# Side-chain edits in a minibinder against a Nitrospinota tyrosine phosphatase

A surface that mixes aromatic rings with polar and charged groups poses a double problem: a binder must cover the rings while replacing the hydrogen bonds that the polar groups made to water. Such a site, formed by loops and helices of a protein-tyrosine-phosphatase from Nitrospinota, was the target of an 80-residue helical minibinder. All structures and binding effects described here were predicted by computation, not measured in the laboratory.

Target sequence: MGPSKTIEICFVCLGNICRSPLAEGVFQHLVNSQKLQEKIIIDSAGTGNWHAGSPPDRRMESTARKKGVRLASIAQQFQPGDFRRYDLVIAMDRSNLQSLEYMCSPEVAEKKLKLFRSFDPQANGDLDVPDPYYGGQSGFEDVFEIVNRTCPQILEYIKTRF

Starting binder: QEKKEFHEAINDFLEELIKGQFDELKKKQPKLYKKFVKEVKELDKRLDKAKTEKEIEKIKKEFNKLENKIVVAYYKYFAQ

Co-folded model of the target and the binder:
Amino acid sequence: MGPSKTIEICFVCLGNICRSPLAEGVFQHLVNSQKLQEKIIIDSAGTGNWHAGSPPDRRMESTARKKGVRLASIAQQFQPGDFRRYDLVIAMDRSNLQSLEYMCSPEVAEKKLKLFRSFDPQANGDLDVPDPYYGGQSGFEDVFEIVNRTCPQILEYIKTRF
Amino acid sequence: QEKKEFHEAINDFLEELIKGQFDELKKKQPKLYKKFVKEVKELDKRLDKAKTEKEIEKIKKEFNKLENKIVVAYYKYFAQ
């Protein structure tokens, strides 16, 4: 970590009830375990707004809770102006990334936008965190495993870059 | 039950398309908007006819792709 600067990061998916709340929760858990919660501020948001105001999807919350991870987010829509606030905006899939790219300049995108699974050591060419909402079979467990193994790499990236 | 819940999800999204987040897309790109509404309704009709889990899973994947496509189009035309 660089000097005493607070770093703000936002995870972004479609609905902000499954994937990005989980990323927020897992990352918060990791940041807390390393006592970095005063230096790293974590939010999540969605590109869609039809779940705004909702807590995390009950199935995602249940999956996370069984692994000791608390999900406390309230769904919100990501706004173009949020790029001024966040140092890092991490899209959960390529469609989320494409939507976010329309909200900022190429220079801001290069500096601040990342694709979540670009940090996944086991991505194997698949850079999308799958959307479990419509009932993929073990979808919530699969999403948890992807997010859980990827978040440490994101933390190391933040420590090195900032 | 899964089929019924998925029908409800499609109808909820269609309602958002008609009078929710995507109202500006309707105003700015009416032909594209009408195409999206038609595509969502067509998936719903295919779901009515689907008889196997494999068919339903295919429709879910197509609907998820369509949702994302519509959201991307919204930002392409609204955020500019």
């Amino acid at each position: 970590m660089g000097p005493s600067k607070t770093i703000e990061i936002c995870f972004v998916c479609l609905g902000n009830i499954c994937r990005s709340p989980l990323a927020e929760g897992v990352f918060q858990h990791l940041v807390n375990s390393q006592k970095l919660q005063e230096k790293i501020i974590i939010d999540s948001a969605g590109t869609g707004n039809w779940h705004a105001g909702s807590p995390p999807d009950r199935r995602m919350e249940s999956t996370a809770r069984k692994k000791g991870v608390r999900l406390a987010s309230i769904a919100q829509q990501f706004q173009p102006g949020d790029f001024r606030r966040y140092d890092l905006v991490i899209a959960m899939d390529r469609s989320n990334l494409q939507s976010l790219e329309y909200m900022c300049s190429p220079e801001v995108a290069e500096k601040k936008l990342k694709l979540f699974r670009s940090f996944d050591p086991q991505a194997n060419g698949d850079l999308d965190v799958p959307d479990p909402y419509y009932g993929g079979q073990s979808g919530f467990e699969d999403v948890f495993e992807i997010v859980n193994r990827t978040c440490p790499q994101i933390l190391e990236y933040i420590k090195t870059r900032f | 039950q899964e089929k019924k819940e998925f029908h409800e999800a499609i109808n909820d999204f269609l309602e958002e398309l008609i009078k929710g987040q995507f109202d500006e897309l309707k105003k700015k790109q009416p032909k594209l908007y009408k195409k999206f509404v038609k595509e969502v309704k067509e998936l719903d009709k295919r779901l009515d006819k689907a008889k196997t889990e494999k068919e339903i899973e295919k429709i879910k994947k197509e609907f998820n792709k369509l949702e994302n496509k519509i959201v991307v189009a919204y930002y392409k035309y609204f955020a500019q």

In each round, a script edited the template, meaning the best design so far, and the variant was compared with it. Edits always refer to the binder.

## 1. p.Val72Ala

Val72, in binder helix 4, rested against target Ser95, Gln98 and Tyr102. The p.Val72Ala variant, modelled in complex with the target, was seemingly a much weaker binder and was discarded. Alanine only grazed target Gln98, Ser99 and Tyr102, and binder Tyr75 lost contact with Ser99. Removing the branched side chain probably left this patch underfilled.

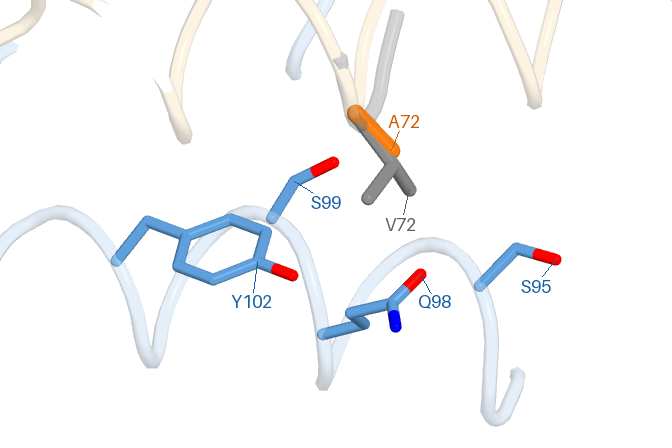
The p.Val72Ala edit beside target Ser95, Gln98, Ser99 and Tyr102, with the old side chain gray, the new one orange and target residues blue. Throughout, dashed lines are the polar contacts of just the one model drawn; a bond that most other predictions lack is treated as absent in the text.

## 2. p.Gln21Phe + p.Tyr75Lys

Gln21, in binder helix 2, hydrogen-bonded to the backbone of target Thr47 and Asn49. Tyr75, in helix 4, lay against target Thr47, Ser99, Tyr102 and Met103, with hydrogen bonds to Gln77 and the Thr47 backbone. In the double mutant, predicted binding was greatly diminished, and the template stood. No reliable complex emerged, so neither new contacts nor each edit's share could be assigned.

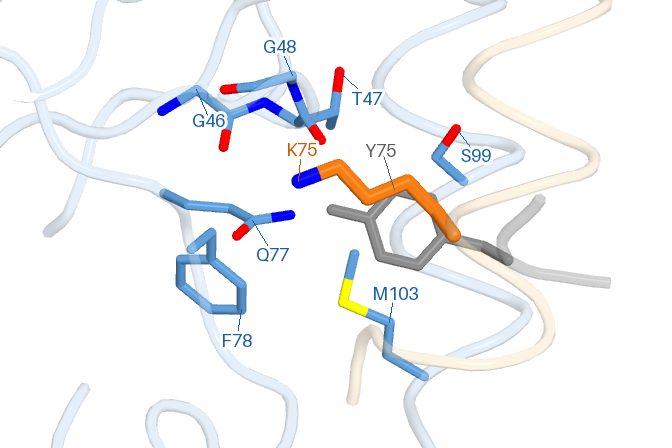
The p.Tyr75Lys edit near target Thr47, Gln77, Ser99 and Met103, with the variant overlaid on the earlier design's pose.

## 3. p.Tyr75Lys

This round changed only binder Tyr75, which bridged the target's Thr47 loop and the helix bearing Met103. The variant was predicted to lose much of its affinity and was rejected. Again the binder could not be placed with confidence, so this edit alone was sufficient to unsettle the model. A flexible, charged lysine presumably could not replace a ring that both filled space and presented a hydroxyl.

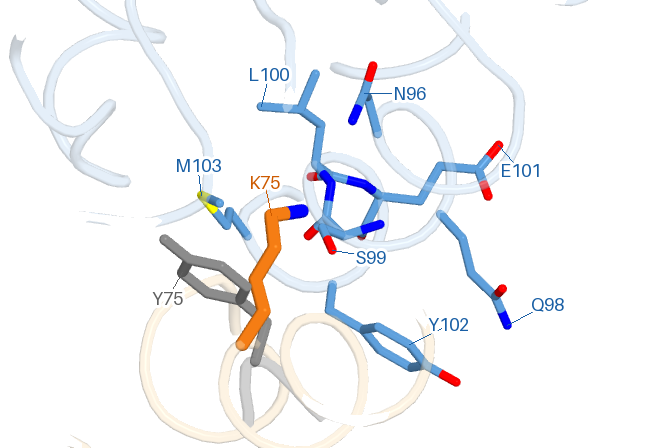
The p.Tyr75Lys edit near target Ser99, Tyr102 and Met103, with the variant superposed on the earlier design's pose.

## 4. p.Ala9Ser + p.Asp12Pro

In binder helix 1, Ala9 brushed target Tyr134, while Asp12 had no persistent partner. The binder with both edits was expected to bind more avidly than the template, and replaced it.

Ser9 made a backbone hydrogen bond with target Tyr133 and contacted Tyr133 and Tyr134, while Pro12 settled against Trp50. Binder Ile10 reached Tyr134 and Glu16 gained a hydrogen bond to target Asn49, although Gln21 lost its bond to that residue's backbone. A small hydroxyl suits a polar loop, and proline offers a nonpolar face to tryptophan, but neither edit could be credited separately.

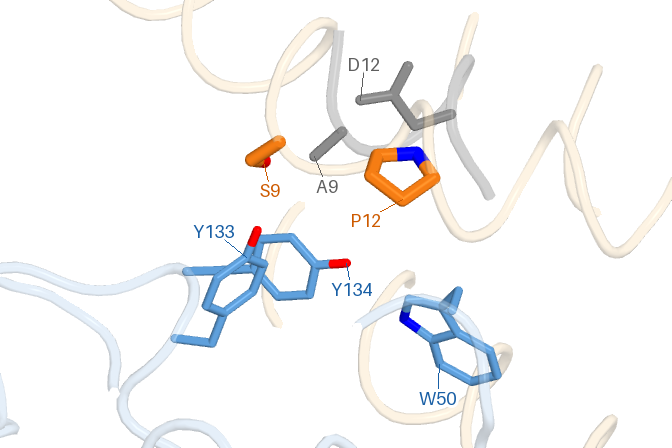
The p.Ala9Ser + p.Asp12Pro edits with target Trp50, Tyr133 and Tyr134.

## 5. p.Glu16Tyr

Glu16, in binder helix 1, hydrogen-bonded to target Asn49 and touched Trp50. In the model, p.Glu16Tyr behaved as a compromised binder and was not retained. Tyrosine contacted both residues without the hydrogen bond, and binder Phe22 parted from Trp50. A carboxylate was probably the better partner for the asparagine amide.

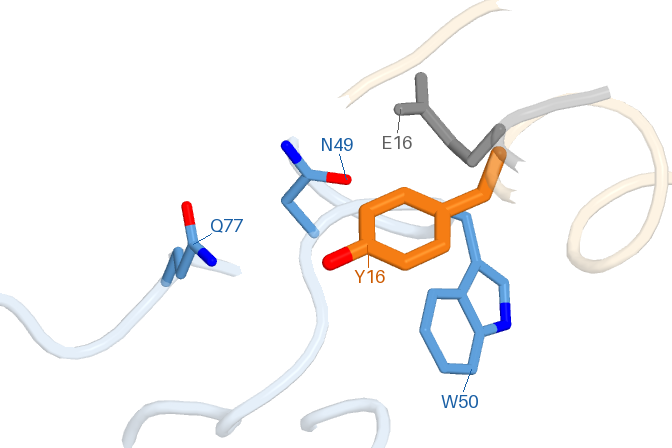
The p.Glu16Tyr edit beside target Asn49, Trp50 and Gln77.

## 6. p.Phe6Val + p.Tyr75Asn

Phe6, in binder helix 1, leaned on target Tyr134, while Tyr75 occupied its site among target Thr47, Gln77 and Met103. Modelled with the target, this variant appeared a far weaker binder and was dropped. Its placement was too uncertain to yield contacts. Losing the Tyr75 ring may have sufficed, as in round 3, but the two edits were not separated.

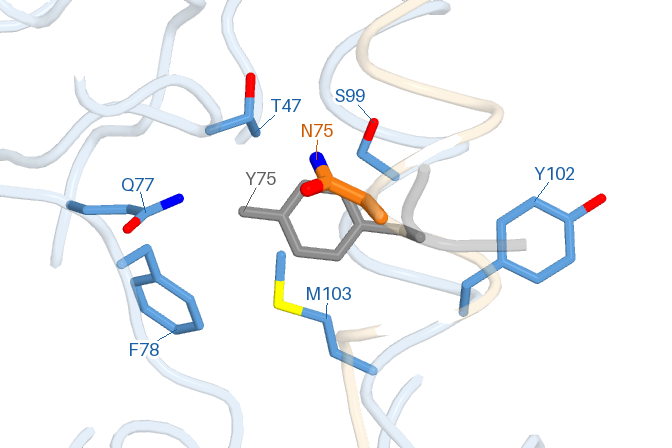
The p.Tyr75Asn edit near target Thr47, Gln77, Tyr102 and Met103, with the variant overlaid on the earlier design's pose.

## 7. p.Lys60Gly

Lys60, in binder helix 4, lay against target Tyr134. In mutant p.Lys60Gly, predicted binding was enhanced, and the edit joined p.Ala9Ser + p.Asp12Pro in the template.

Glycine scarcely reached Tyr134, and the gains appeared in helix 1. Binder Glu5 formed a salt bridge with target Arg58, and Ser9 hydrogen-bonded to His51 and Tyr134, giving up its backbone bond with Tyr133. Binder Ile10 left Tyr134. Although glycine usually destabilizes helices, removing the long lysine may have let the binder seat differently around this loop.

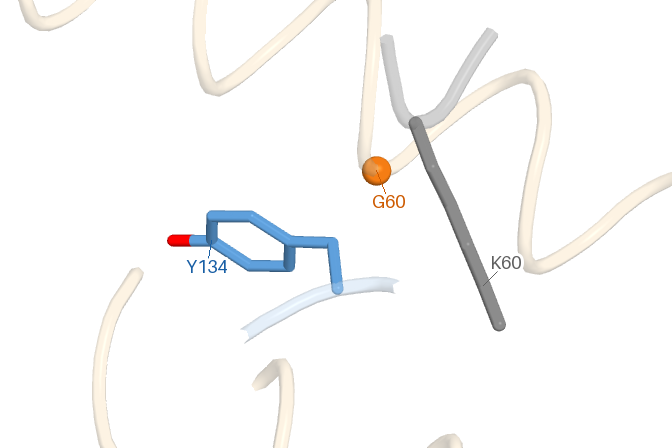
The p.Lys60Gly edit beside target Tyr134.

## 8. p.Lys76Val

Lys76, late in binder helix 4, rested on target Tyr102. The p.Lys76Val variant was computed to lose affinity sharply, leaving the template unchanged. Valine still touched Tyr102, but distant hydrogen bonds vanished, from binder Ser9 to target His51 and Tyr134 and from Glu16 to Asn49. Lysine's length or positive charge may have suited the ring, though the local contacts did not explain so large an effect.

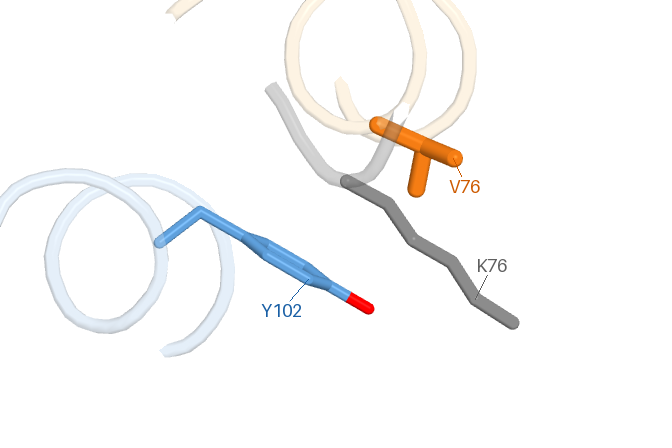
The p.Lys76Val edit beside target Tyr102.

## 9. p.Asn68Lys

Asn68, midway along binder helix 4, contacted target Ser95. The binder with p.Asn68Lys was expected to bind less avidly than the template and was set aside. Lysine kept that contact and added a salt bridge to target Asp93, while binder Phe6 reached Tyr133. However, binder Ser9 lost its bond to His51 and Phe22 left Trp50. The new ion pair perhaps failed to repay the cost of desolvating its charges and accommodating a longer chain.

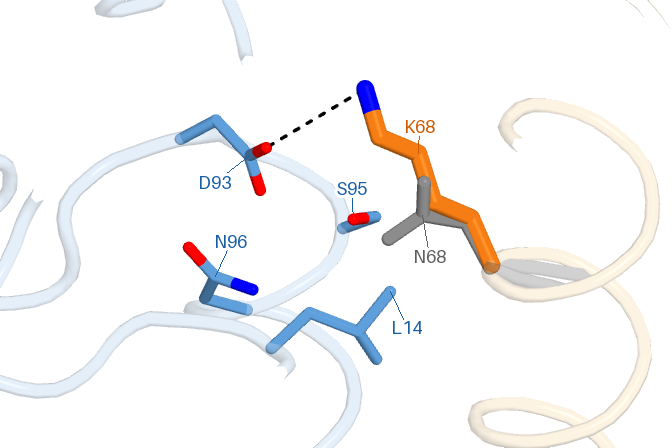
The p.Asn68Lys edit among target Leu14, Asp93, Ser95 and Asn96.

## 10. p.Glu16Arg

In the current template, binder Glu16 touched and hydrogen-bonded to target Asn49. Variant p.Glu16Arg behaved in the prediction as a severely compromised binder and was discarded. Arginine hardly met Asn49, binder Glu5 lost its salt bridge to target Arg58, and Ser9 lost its bonds to His51 and Tyr134. Like tyrosine, arginine failed to reproduce the Asn49 hydrogen bond, which may have helped position helix 1.

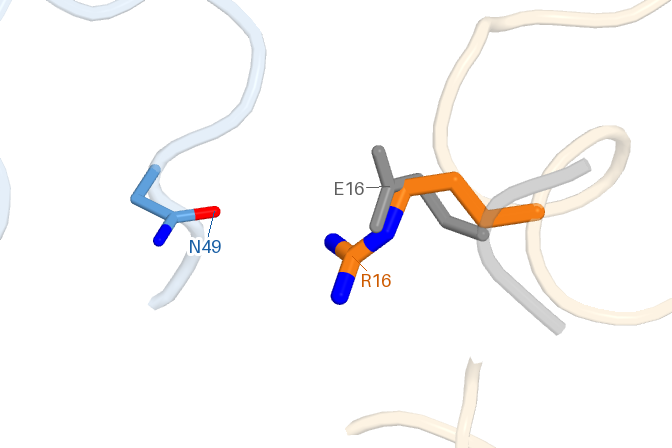
The p.Glu16Arg edit beside target Asn49, with the old binder overlaid on the new pose.

## 11. p.Val71Ala

Val71, in binder helix 4, nestled among target Leu14, Thr47 and Trp50. In the modelled complex, p.Val71Ala was seemingly a much weaker binder, so valine stayed. Alanine only skimmed these residues and Ser99. Binder Ser9 also lost its bonds to His51 and Tyr134, and Glu57 left target Gly135. As at position 72, the smaller side chain probably left a gap, here in a largely nonpolar hollow.

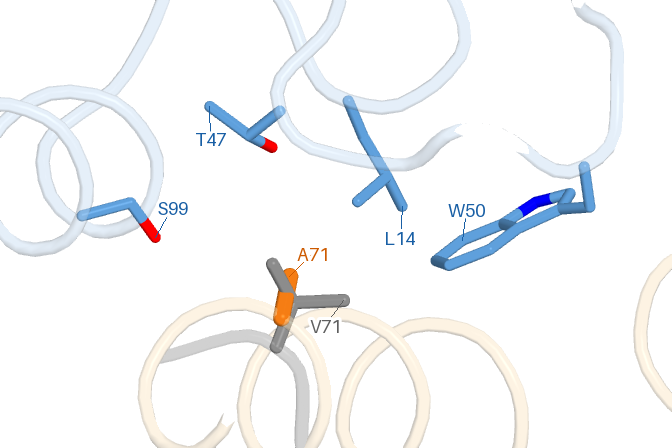
The p.Val71Ala edit among target Leu14, Thr47, Trp50 and Ser99.

## 12. p.Phe13Trp

Phe13, in binder helix 1, was set against target Trp50. Predicted binding of mutant p.Phe13Trp was greatly diminished, and the edit was rejected. The indole still met Trp50, but binder Glu5 separated from target Arg58, and Ser9 lost its bond to His51 and its contact with Tyr133. The larger ring may have nudged the helix out of position.

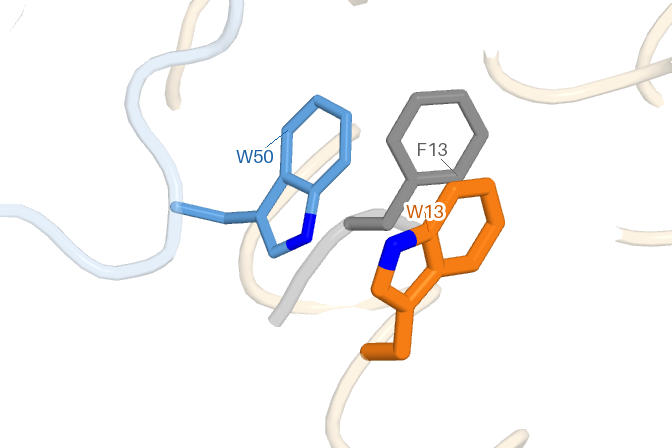
The p.Phe13Trp edit beside target Trp50.

## 13. p.Phe6Met + p.Asn64Gln

Binder Phe6 and Asn64, in helices 1 and 4, both touched target Tyr134, and Asn64 also hydrogen-bonded to Asp131. The variant was predicted to lose affinity and was not adopted. Both new residues still reached Tyr134, but Gln64 bonded to the Asp131 backbone instead. Binder Ser9 and Gln21 lost bonds to target His51 and Gln77, respectively, and Glu16 no longer fitted closely against Asn49. Either flexible replacement could have loosened the fit.

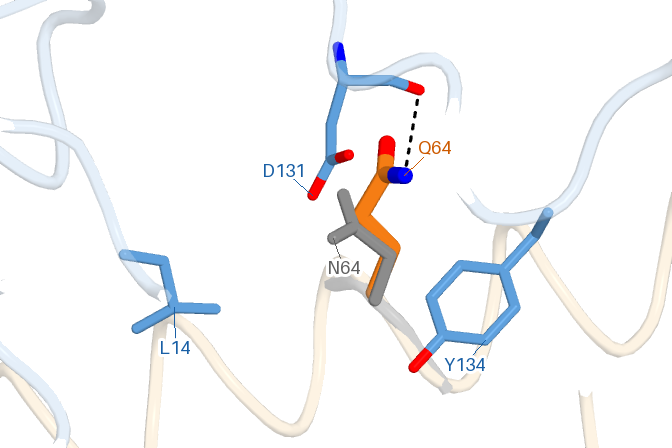
The p.Asn64Gln edit among target Leu14, Asp131 and Tyr134.

## 14. p.Ser9Ala + p.Asn64His

Binder Ser9 hydrogen-bonded to target Trp50, His51 and Tyr134, and Asn64 to Asp131. By the computation, a binder with both edits would bind less avidly than the template, which was therefore kept. His64 preserved the Asp131 bond, whereas Ala9 touched Tyr133 and Tyr134 without hydrogen bonding. Binder Glu57 left target Gly135, and Glu67 left Trp50. The missing hydroxyl was a plausible cause, but histidine's bulk could not be excluded.

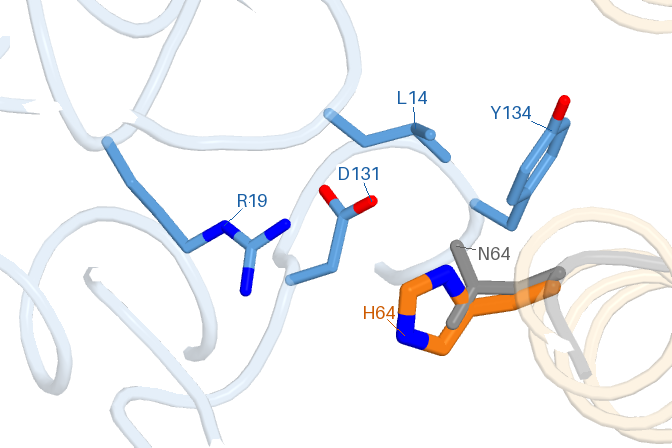
The p.Asn64His edit among target Leu14, Arg19, Asp131 and Tyr134.

## 15. p.Glu57Asp

Glu57, early in binder helix 4, lay against target Gly135. Variant p.Glu57Asp behaved as a poorer binder in the model and was dropped. Aspartate merely grazed target Tyr134, and binder Ser9 lost its bond to His51. Since the charge was unchanged, the shorter reach was a likely cause.

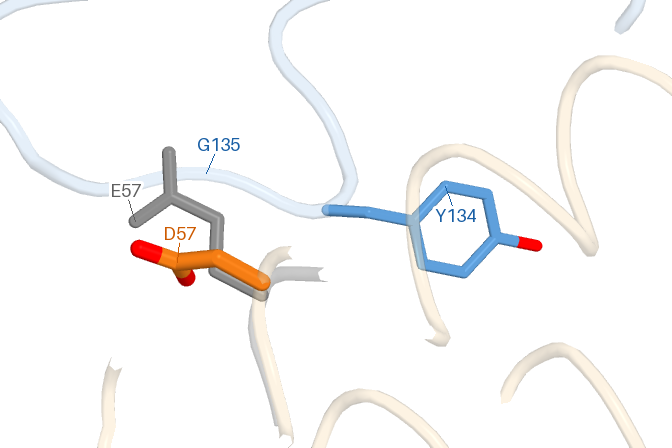
The p.Glu57Asp edit beside target Tyr134 and Gly135.

## 16. p.Phe6Met

Here binder Phe6, which rested on target Tyr134, was changed by itself. Modelled in complex, the variant appeared a weaker binder and was not kept. Methionine maintained the contact, but binder Ser9 lost its bond to target His51 and Glu67 left Trp50. A rigid ring probably supported Tyr134 better than a flexible chain. This edit could thus account for round 13, leaving the effect of p.Asn64Gln unresolved.

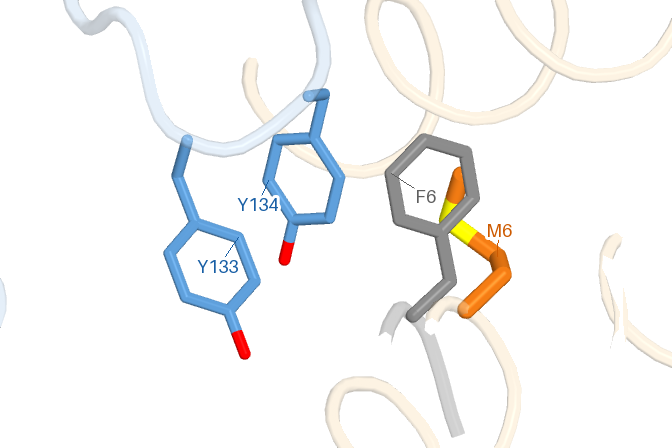
The p.Phe6Met edit beside target Tyr133 and Tyr134.

## 17. p.Lys76Asp

This edit reversed the charge of binder Lys76, which lay on target Tyr102. In the mutant, predicted binding was steeply diminished, and lysine was retained. Aspartate still touched Tyr102, but hydrogen bonds from binder Ser9 to target His51 and from Glu67 to Tyr134 disappeared. Both valine and aspartate lack lysine's length and positive charge, so either property may have mattered.

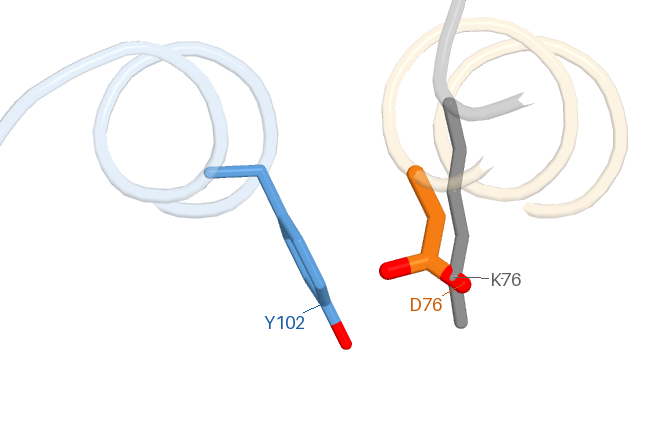
The p.Lys76Asp edit beside target Tyr102, with the old binder overlaid on the new pose.

## The resulting design and the demands of the site

The best design was the template from round 7, carrying p.Ala9Ser + p.Asp12Pro + p.Lys60Gly. It was predicted to bind far better than the starting design, with a confidently modelled interface.

Final binder: QEKKEFHESINPFLEELIKGQFDELKKKQPKLYKKFVKEVKELDKRLDKAKTEKEIEKIGKEFNKLENKIVVAYYKYFAQ

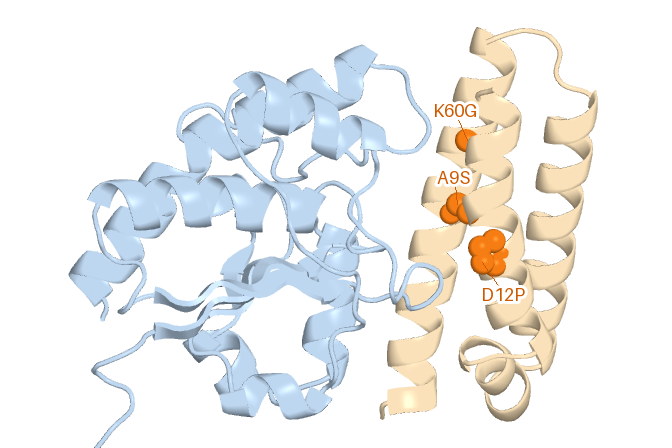
The whole final complex, with the target pale blue, the binder pale orange and side chains that differ from the start as orange spheres.

Along binder helix 4, the predictions favored valines at 71 and 72 to fill the surface from target Leu14 to Gln98, tyrosine at 75 to combine packing with hydrogen bonds to Thr47 and Gln77, and a long, positive lysine at 76 against Tyr102. Around target Tyr134 and Gly135, they favored an aromatic ring at binder position 6, glutamate over aspartate at 57, and glycine over lysine at 60. Binder Asn64 and Glu67 supplied hydrogen bonds to Asp131 and Tyr134, though neither was tested alone.

Near target Asn49 and Trp50, the models preferred phenylalanine at binder position 13, a hydrogen-bonding glutamate at 16, and Ser9 with Pro12, supported only as a pair. Binder Glu5 paired with target Arg58 and Arg59 in the final model. The Ser9 bond to His51 vanished in every variant after round 7, so it may have been a fragile contact rather than the cause of each loss.

The predictions argued against shrinking the valines, removing the Tyr75 ring, shortening Lys76, enlarging Phe13 or adding lysine at 68. Overall, they favored side chains closely matched to the available space, since neither extra bulk nor a new salt bridge ensured better predicted binding.